# Redesigning a minibinder for CcmA

The target is the integral membrane protein CcmA from Bacteroidota.

Target sequence: MRNSKSKSKSDHSIESQPIDTVIGTDILFKGDIRGESIIRVDGTVEGNLSLSKGIVVGEKAKVTGNLKSDRIIIYGSISGDIECKELNIKSSGTVNGNIQADNVEIEMGGKYNGNLSMQPSPPLHRQKTKKTAESNG

Starting binder: GEVTISEVLEEAKKMGLESIKISRKPNEGKKYYELKLFDEKKKDKKKKKKKKTFKAFRYYEKDEDKDGIQELLELLLAFLKKNQ

Predicted complex (target, then binder):
């Protein structure tokens, strides 16, 4: 890696980076995928995707399950919850479910149905700030 | 009550906007939402391919423990309806 990965301001599309894993158009994959690389999904996935560097969901792709990554680009269809830092829903993309992200961009034509939350560290952080003697058993 | 992203997108579409970007800036001193409305992407040979910001404004959280996204969406929706 030549640079720190902080050239984010001008163009931070993960589509310009090497993609280590591709699920092809005619593939139905059932299961969870975890990694620290970038995945491109062009087929159908039923399960959770946790790939820290990026997830690209192609136009013909359908993913049912939860997605977790630093950056997610949606050209196709997602049914499930998304947790990331940066989310980009393209004009062809559809998301049904809840999103938790720091940055969300939606192109006109893109569709989103669900709740958006932009809070970092939600439940554990709140309990810590209450400073209460916890009565859990 | 609650304003949805779909409602915001419908109003942005009426204005002819290309995209909407919402960012939460996790800053030590102040946390805020930065909201950018983008007009048209140009693929002009004379110019670099570049999004053009139509409008940008910031919304500072009143309470650190509350997610201000609903207040932001309400402000954004009101802005879009007023400026169509």
């Amino acid at each position: 890696m030549r640079n720190s990965k902080s050239k984010s301001k001008s163009d931070h599309s993960i589509e310009s980076q090497p993609i280590d894993t591709v699920i092809g158009t005619d593939i139905l994959f059932k299961g969870d995928i975890r990694g620290e690389s970038i995945i491109r999904v062009d087929g159908t996935v039923e399960g959770n995707l946790s790939l820290s560097k990026g997830i690209v969901v192609g136009e013909k792709a359908k993913v049912t399950g939860n997605l977790k990554s630093d950056r997610i680009i949606i050209y196709g269809s997602i049914s499930g919850d998304i947790e990331c830092k940066e989310l980009n829903i393209k004009s062809s993309g559809t998301v049904n479910g809840n999103i938790q992200a720091d940055n969300v961009e939606i192109e006109m034509g893109g569709k989103y149905n669900g709740n958006l939350s932009m809070q970092p560290s939600p439940p554990l952080h709140r309990q810590k700030t209450k400073k209460t003697a916890e009565s859990n058993g | 009550g609650e304003v949805t992203i779909s409602e915001v997108l419908e109003e942005a579409k009426k204005m002819g906007l290309e995209s909407i970007k919402i960012s939460r800036k996790p800053n030590e001193g102040k946390k805020y939402y930065e909201l950018k409305l983008f007009d048209e992407k140009k693929k002009d040979k004379k110019k670099k391919k570049k999004k053009k910001t139509f409008k940008a404004f910031r919304y500072y959280e009143k309470d650190e423990d509350k997610d201000g996204i609903q207040e932001l969406l309400e402000l954004l929706l009101a802005f879009l309806k007023k400026n169509q």

All structures and outcomes here are computed predictions, not laboratory measurements.

## Glutamate 18 to lysine, isoleucine 22 to leucine, glutamate 64 to asparagine

Q: The binder's Glu18 and Ile22 pair backbones with the target's Met108 and Val104, Ile22 touches Met118, and Glu64 has no lasting contact. (Residues above 100 are always the target's, the rest the binder's.) What do these swaps do?

A: The prediction is about level, so the start remains the working design. Both backbone bonds survive, probably because they need no particular side chain.

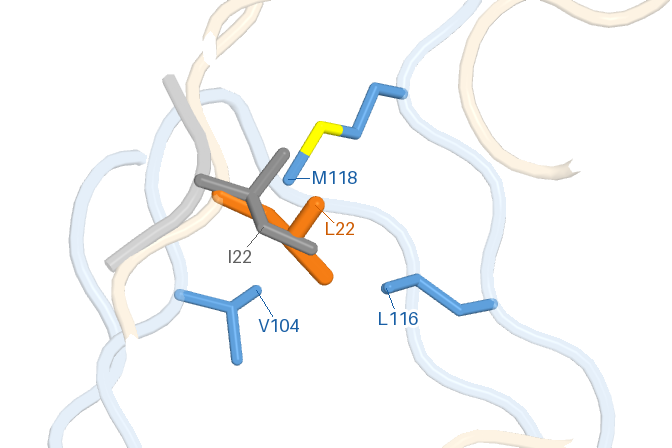
Isoleucine 22 to leucine near Val104, Leu116 and Met118, with the old side chain gray, the new orange and target residues blue. Throughout, dashed lines are the polar contacts of just the one model drawn; some don't hold up in repeat predictions, and the text doesn't count them.

## Isoleucine 20 to tryptophan, lysine 51 to asparagine, aspartate 67 to glutamine

Q: Ile20 pairs with Ile106 and rests against Met108, Lys51 salt-bridges Glu105, and Asp67 grazes Gln119. What happens?

A: The variant comes out far behind in the prediction, with no reliable placement. Tryptophan may be too bulky between the paired strands.

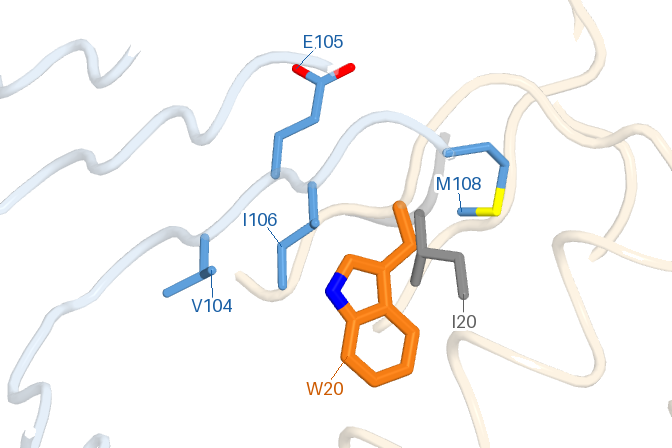
Isoleucine 20 to tryptophan, overlaid on the earlier pose, near Ile106 and Met108.

## Serine 6 to asparagine, lysine 51 to arginine, aspartate 65 to glutamate, aspartate 67 to threonine

Q: Ser6 hydrogen-bonds to Tyr112's backbone, Lys51 bridges to Glu105, and of the aspartates only Asp67 brushes Gln119. How does this variant fare?

A: It is predicted to bind about equally. Asn6 adds a bond to Asn113 and Arg51 keeps the bridge, suggesting these polar sites tolerate similar chemistry.

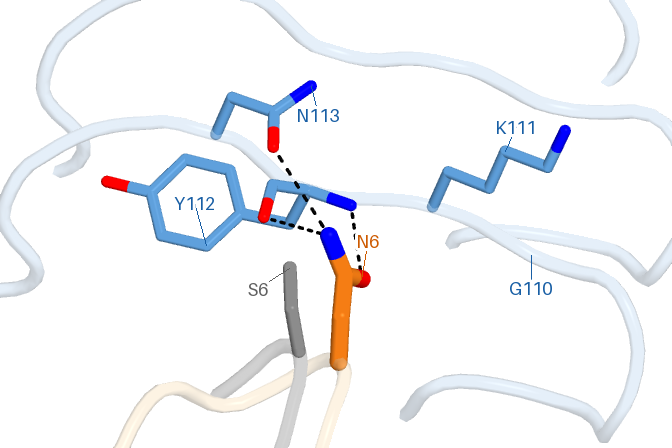
Serine 6 to asparagine near Tyr112 and Asn113.

## Tyrosine 33 to isoleucine, lysine 51 to isoleucine, lysine 66 to arginine

Q: Tyr33, on the second strand, lies against Met118; Lys51, on the third, meets Glu105; Lys66 is unengaged. Stronger or weaker?

A: A weaker binder is expected. Neither isoleucine holds the target, and Arg66 only skims Gln119. Losing the salt bridge plausibly contributes.

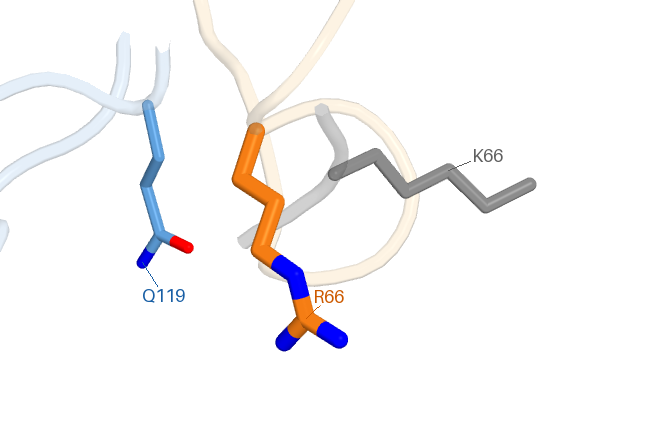
Lysine 66 to arginine near Gln119, with the old binder overlaid.

## Alanine 12 to valine, tyrosine 33 to arginine, aspartate 65 to leucine

Q: Ala12, in the first helix, nestles against Met108, Tyr33 covers Met118, and Asp65 is unengaged. What follows?

A: The prediction puts this variant far behind. Val12 scarcely reaches Met108 and Arg33 leaves Met118, so poorer packing around both methionines may be responsible.

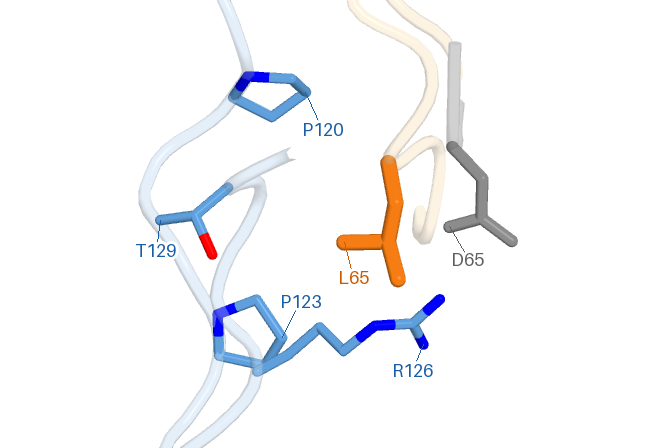
Aspartate 65 to leucine near Pro120 and Arg126.

## Tyrosine 33 to valine

Q: What if the only swap shrinks Tyr33, which leans on Met118?

A: The variant comes out ahead in the prediction and becomes the working design. Val33 hardly touches Met118, but the binder shifts and Asp67 settles there. Removing the ring may allow a better fit, a benefit that other swaps could have masked with isoleucine.

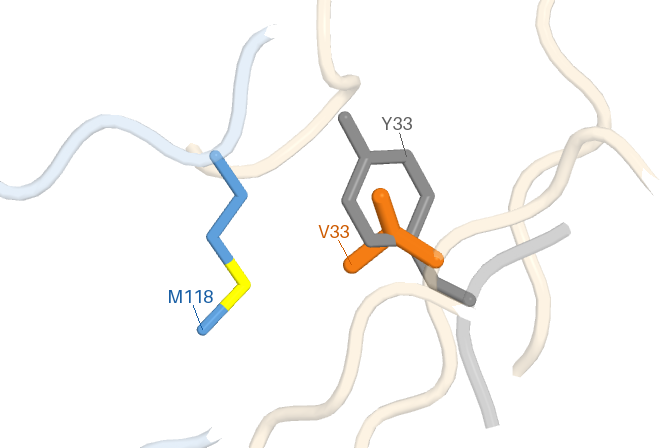
Tyrosine 33 to valine near Met118.

## Isoleucine 20 to methionine, lysine 21 to arginine, lysine 42 to proline, lysine 46 to asparagine

Q: On the first strand, Ile20 contacts Ile106 and Met108, and Lys21 lies against Glu105. Lys42 and Lys46 lack target partners. What results?

A: This is expected to be a stronger binder, and all four swaps carry forward. Met20 keeps only the backbone bond, while Arg21 touches Asn103 and salt-bridges Glu105. That bridge is a plausible cause, though never tested alone.

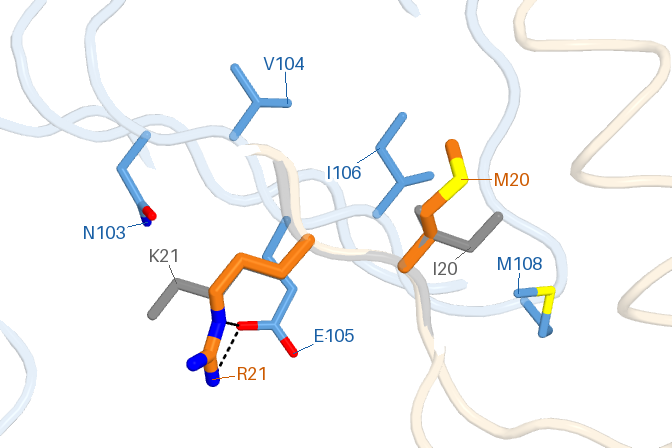
Isoleucine 20 to methionine and lysine 21 to arginine near Asn103, Glu105 and Ile106.

## Methionine 20 to leucine, glutamate 64 to methionine, aspartate 67 to leucine

Q: Met20 pairs with Ile106, Glu64 grazes Pro120, and Asp67 now hydrogen-bonds to Met118's backbone. How does a greasier loop fare?

A: It falls far behind in the prediction. Leu20 stays paired, but the loop lets go of Met118 and Gln119, probably in part because leucine cannot replace aspartate's hydrogen bond.

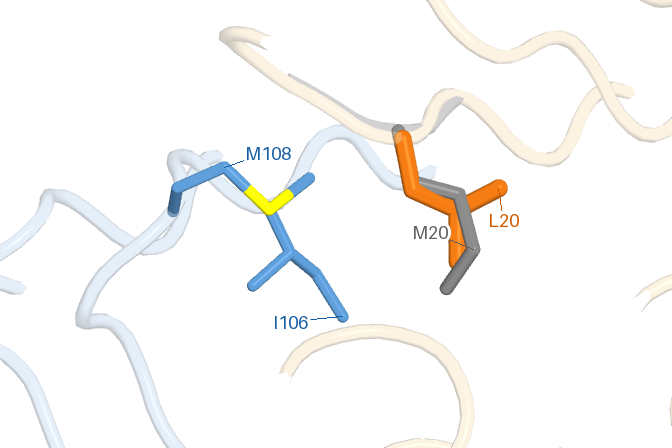
Methionine 20 to leucine near Ile106 and Met108, with the old binder overlaid.

## Leucine 17 to alanine, serine 19 to leucine, arginine 24 to leucine, isoleucine 69 to methionine

Q: Leu17 brushes Met108, Ser19 bonds to Glu105, Arg24 bonds to the backbones of Asp102 and Met118, and Ile69 spans Leu116 to Met118. What changes?

A: A much weaker binder is expected. The new leucines pack against the target, but the hydrogen bonds to Glu105 and Met118 vanish, along with Lys51's bridge. Nonpolar contact apparently cannot compensate.

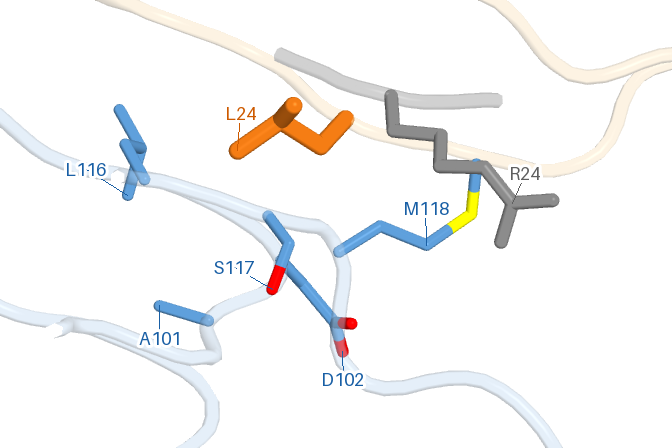
Arginine 24 to leucine near Asp102 and Met118, with the old binder overlaid.

## Alanine 12 to tyrosine

Q: Ala12 offers Met108 just a methyl group. What does an aromatic ring do?

A: This swap alone drops the design far behind in the prediction. No dependable pose emerges, suggesting that the helix sits too close to the target for a ring.

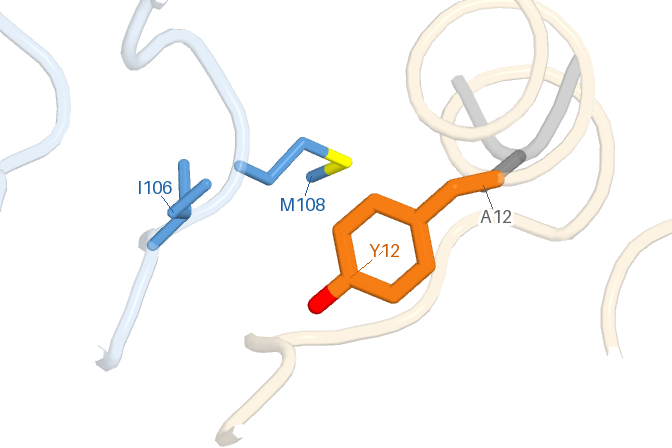
Alanine 12 to tyrosine near Ile106 and Met108.

## Lysine 43 to leucine, leucine 76 to methionine, lysine 82 to alanine

Q: Lys43 is in a loop, Leu76 and Lys82 are in the second helix, and none steadily touches the target. What happens?

A: The variant comes out ahead in the prediction and becomes the working design. The new residues also stay off the interface, so contacts do not explain the gain.

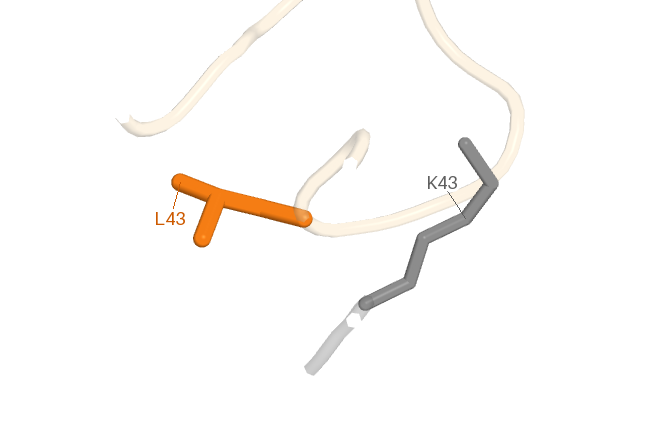
Lysine 43 to leucine, with the old binder overlaid and no target residue nearby.

## Leucine 17 to arginine, glutamate 18 to serine, methionine 20 to proline, valine 33 to leucine

Q: Glu18 and Met20 pair with Met108 and Ile106, while Leu17 skims Met108 and Val33 skims Met118. Stronger or weaker?

A: Much weaker, by prediction, and without a trustworthy pose. Proline lacks a backbone amide hydrogen, so it likely disrupts the strand pairing.

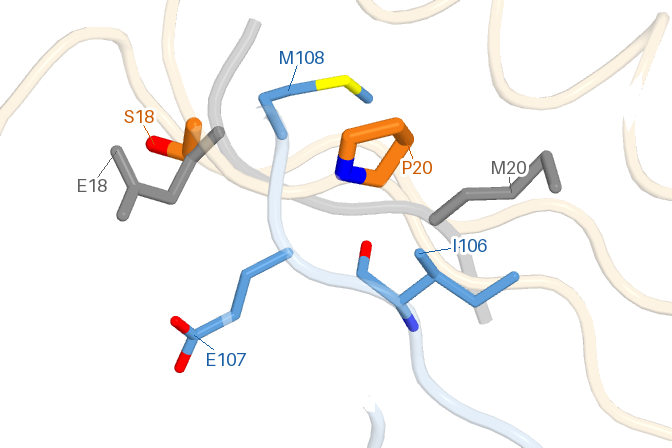
Methionine 20 to proline and glutamate 18 to serine, overlaid on the earlier pose, near Ile106 and Met108.

## Leucine 17 to valine, lysine 31 to phenylalanine, lysine 62 to arginine, isoleucine 69 to leucine

Q: Leu17 grazes Met108, both lysines are unengaged, and Ile69, in the second helix, covers Leu116, Ser117 and Met118. Where does this variant land?

A: Far behind in the prediction. Val17 and Phe31 gain methionine contacts, but Leu69 keeps only Leu116, Leu9 and Ala12 leave Met108, and Lys51's bridge breaks. The shifted pose seems to cost more than it gains.

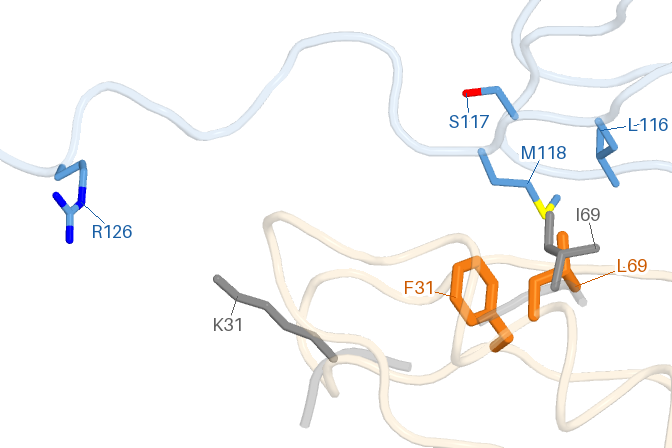
Isoleucine 69 to leucine and lysine 31 to phenylalanine near Leu116, Ser117 and Met118.

## Serine 6 to asparagine

Q: Ser6 now only brushes Tyr112 and Asn113. What does asparagine do by itself?

A: The prediction is essentially unchanged, and serine stays. Asn6 bonds to both residues, but such bonds may merely replace those made with water.

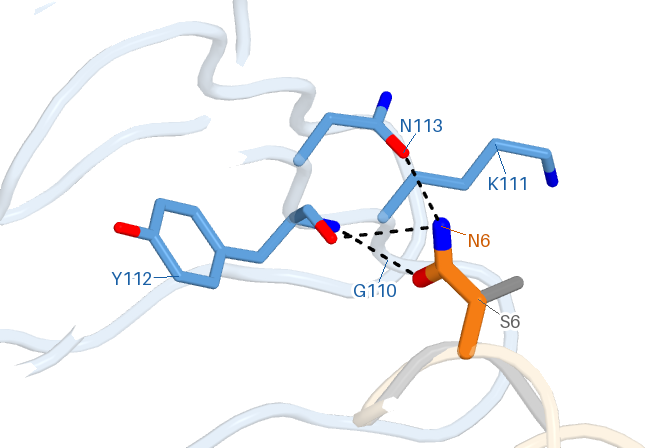
Serine 6 to asparagine near Tyr112 and Asn113, with the old binder overlaid.

## Leucine 9 to histidine, methionine 20 to valine, aspartate 65 to leucine

Q: Leu9 presses against Ile106 and Met108, while Met20 and Asp65 make backbone bonds to Ile106 and Gln119. What follows?

A: The variant is expected to be a far weaker binder, and its placement is uncertain. Polar histidine may suit that hydrophobic patch poorly, though the other swaps could contribute.

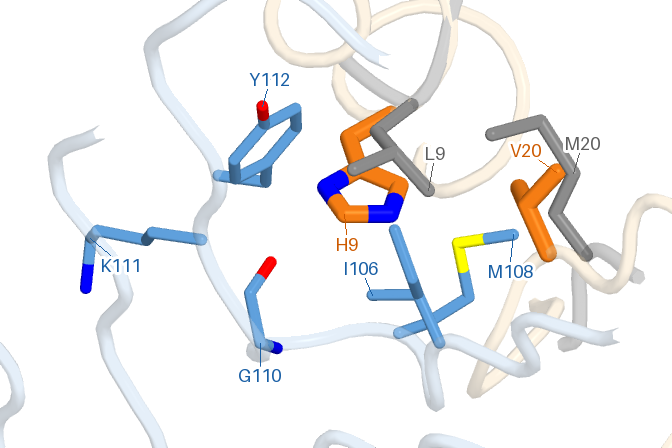
Leucine 9 to histidine and methionine 20 to valine, overlaid on the earlier pose, near Ile106 and Met108.

## Isoleucine 5 to tryptophan, valine 33 to phenylalanine, leucine 37 to histidine, glutamate 61 to tryptophan

Q: Ile5 sits against Tyr112 and Leu116, Leu37 grazes Met108, and Val33 and Glu61 graze Met118. How do four rings fare?

A: They finish far behind in the prediction. Trp5 trades Leu116 for Ile106, and Trp61 reaches Met118 while Arg24 loses it. The bulk probably displaces the binder.

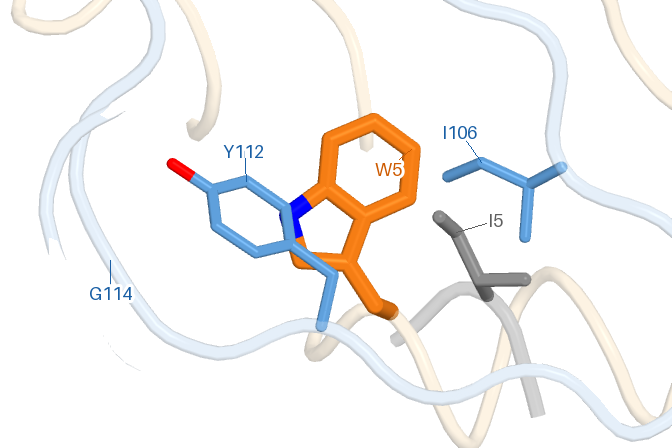
Isoleucine 5 to tryptophan near Ile106 and Tyr112, with the old binder overlaid.

## Isoleucine 22 to phenylalanine

Q: Ile22 pairs with Val104 and tucks against Leu116 and Met118. What does a larger hydrophobic side chain bring?

A: The variant comes out behind in the prediction. Phe22 adds packing with Val104, but Ala12 loses Met108, and the Ser19 and Lys51 bonds to Glu105 break. The ring may strain the surrounding fit.

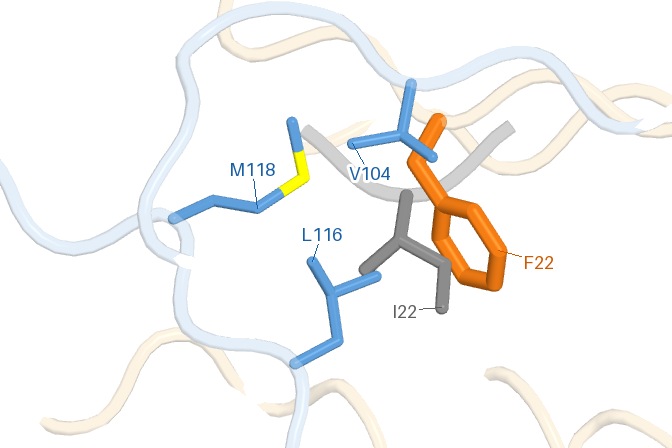
Isoleucine 22 to phenylalanine near Val104, Leu116 and Met118.

## Lysine 51 to arginine

Q: Lys51 salt-bridges Glu105. How does arginine alone compare?

A: The two are predicted to be about even, and lysine stays. The bridge persists, suggesting that either positive side chain serves.

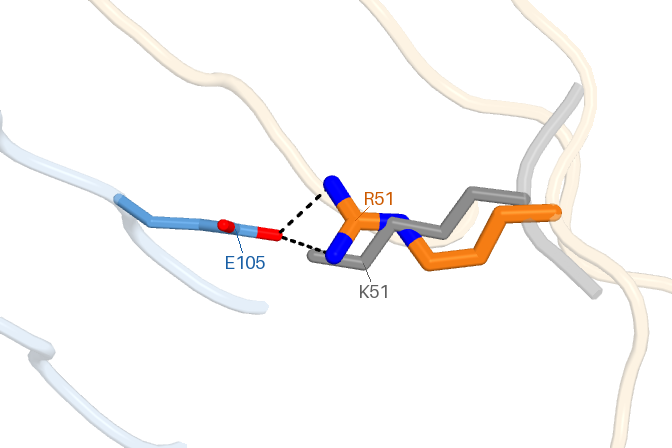
Lysine 51 to arginine near Glu105.

## Arginine 24 to histidine, leucine 37 to glutamine, lysine 66 to glutamate

Q: Arg24 bonds to Asp102 and Met118 and touches Pro120, Leu37 skims Met108, and Lys66 skims Gln119. What results?

A: A much weaker binder is expected. His24 keeps its packing and the Asp102 pairing but loses the bond to Met118's backbone, perhaps because it lacks arginine's reach.

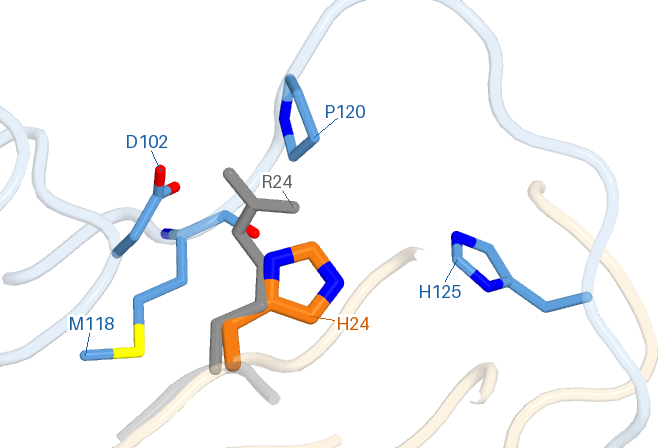
Arginine 24 to histidine near Asp102, Met118 and Pro120, with the old binder overlaid.

## The final design and what CcmA wants

The best design carries Met20, Arg21, Val33, Pro42, Leu43, Asn46, Met76 and Ala82. It comes out far ahead of the start in the prediction, with a confidently modelled interface.

Final binder: GEVTISEVLEEAKKMGLESMRISRKPNEGKKYVELKLFDEKPLDKNKKKKKKTFKAFRYYEKDEDKDGIQELLELMLAFLKANQ

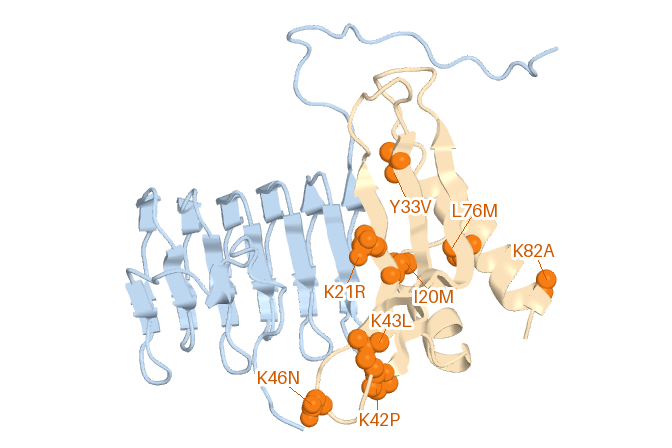
The final complex, with the target pale blue, the binder pale orange and changed side chains as orange spheres.

The predictions favor a binder strand that pairs through positions 18, 20, 22 and 24 with the target's Asp102 to Met108. Aliphatic side chains cover the hydrophobic surface alongside: Ile5 on Tyr112 and Leu116, Leu9 and small Ala12 on Met108, and Ile22 and Ile69 on Leu116 and Met118. Valine is preferred to tyrosine at 33.

They also favor polar partners: Ser19 and positive charges at 21 and 51 for Glu105, and Arg24 and Asp67 for Met118's backbone. Single swaps argue against rings at 12 and 22. Combined swaps argue, less conclusively, against proline or tryptophan at 20, histidine at 9, and giving up the hydrogen bonds at 24 and 67.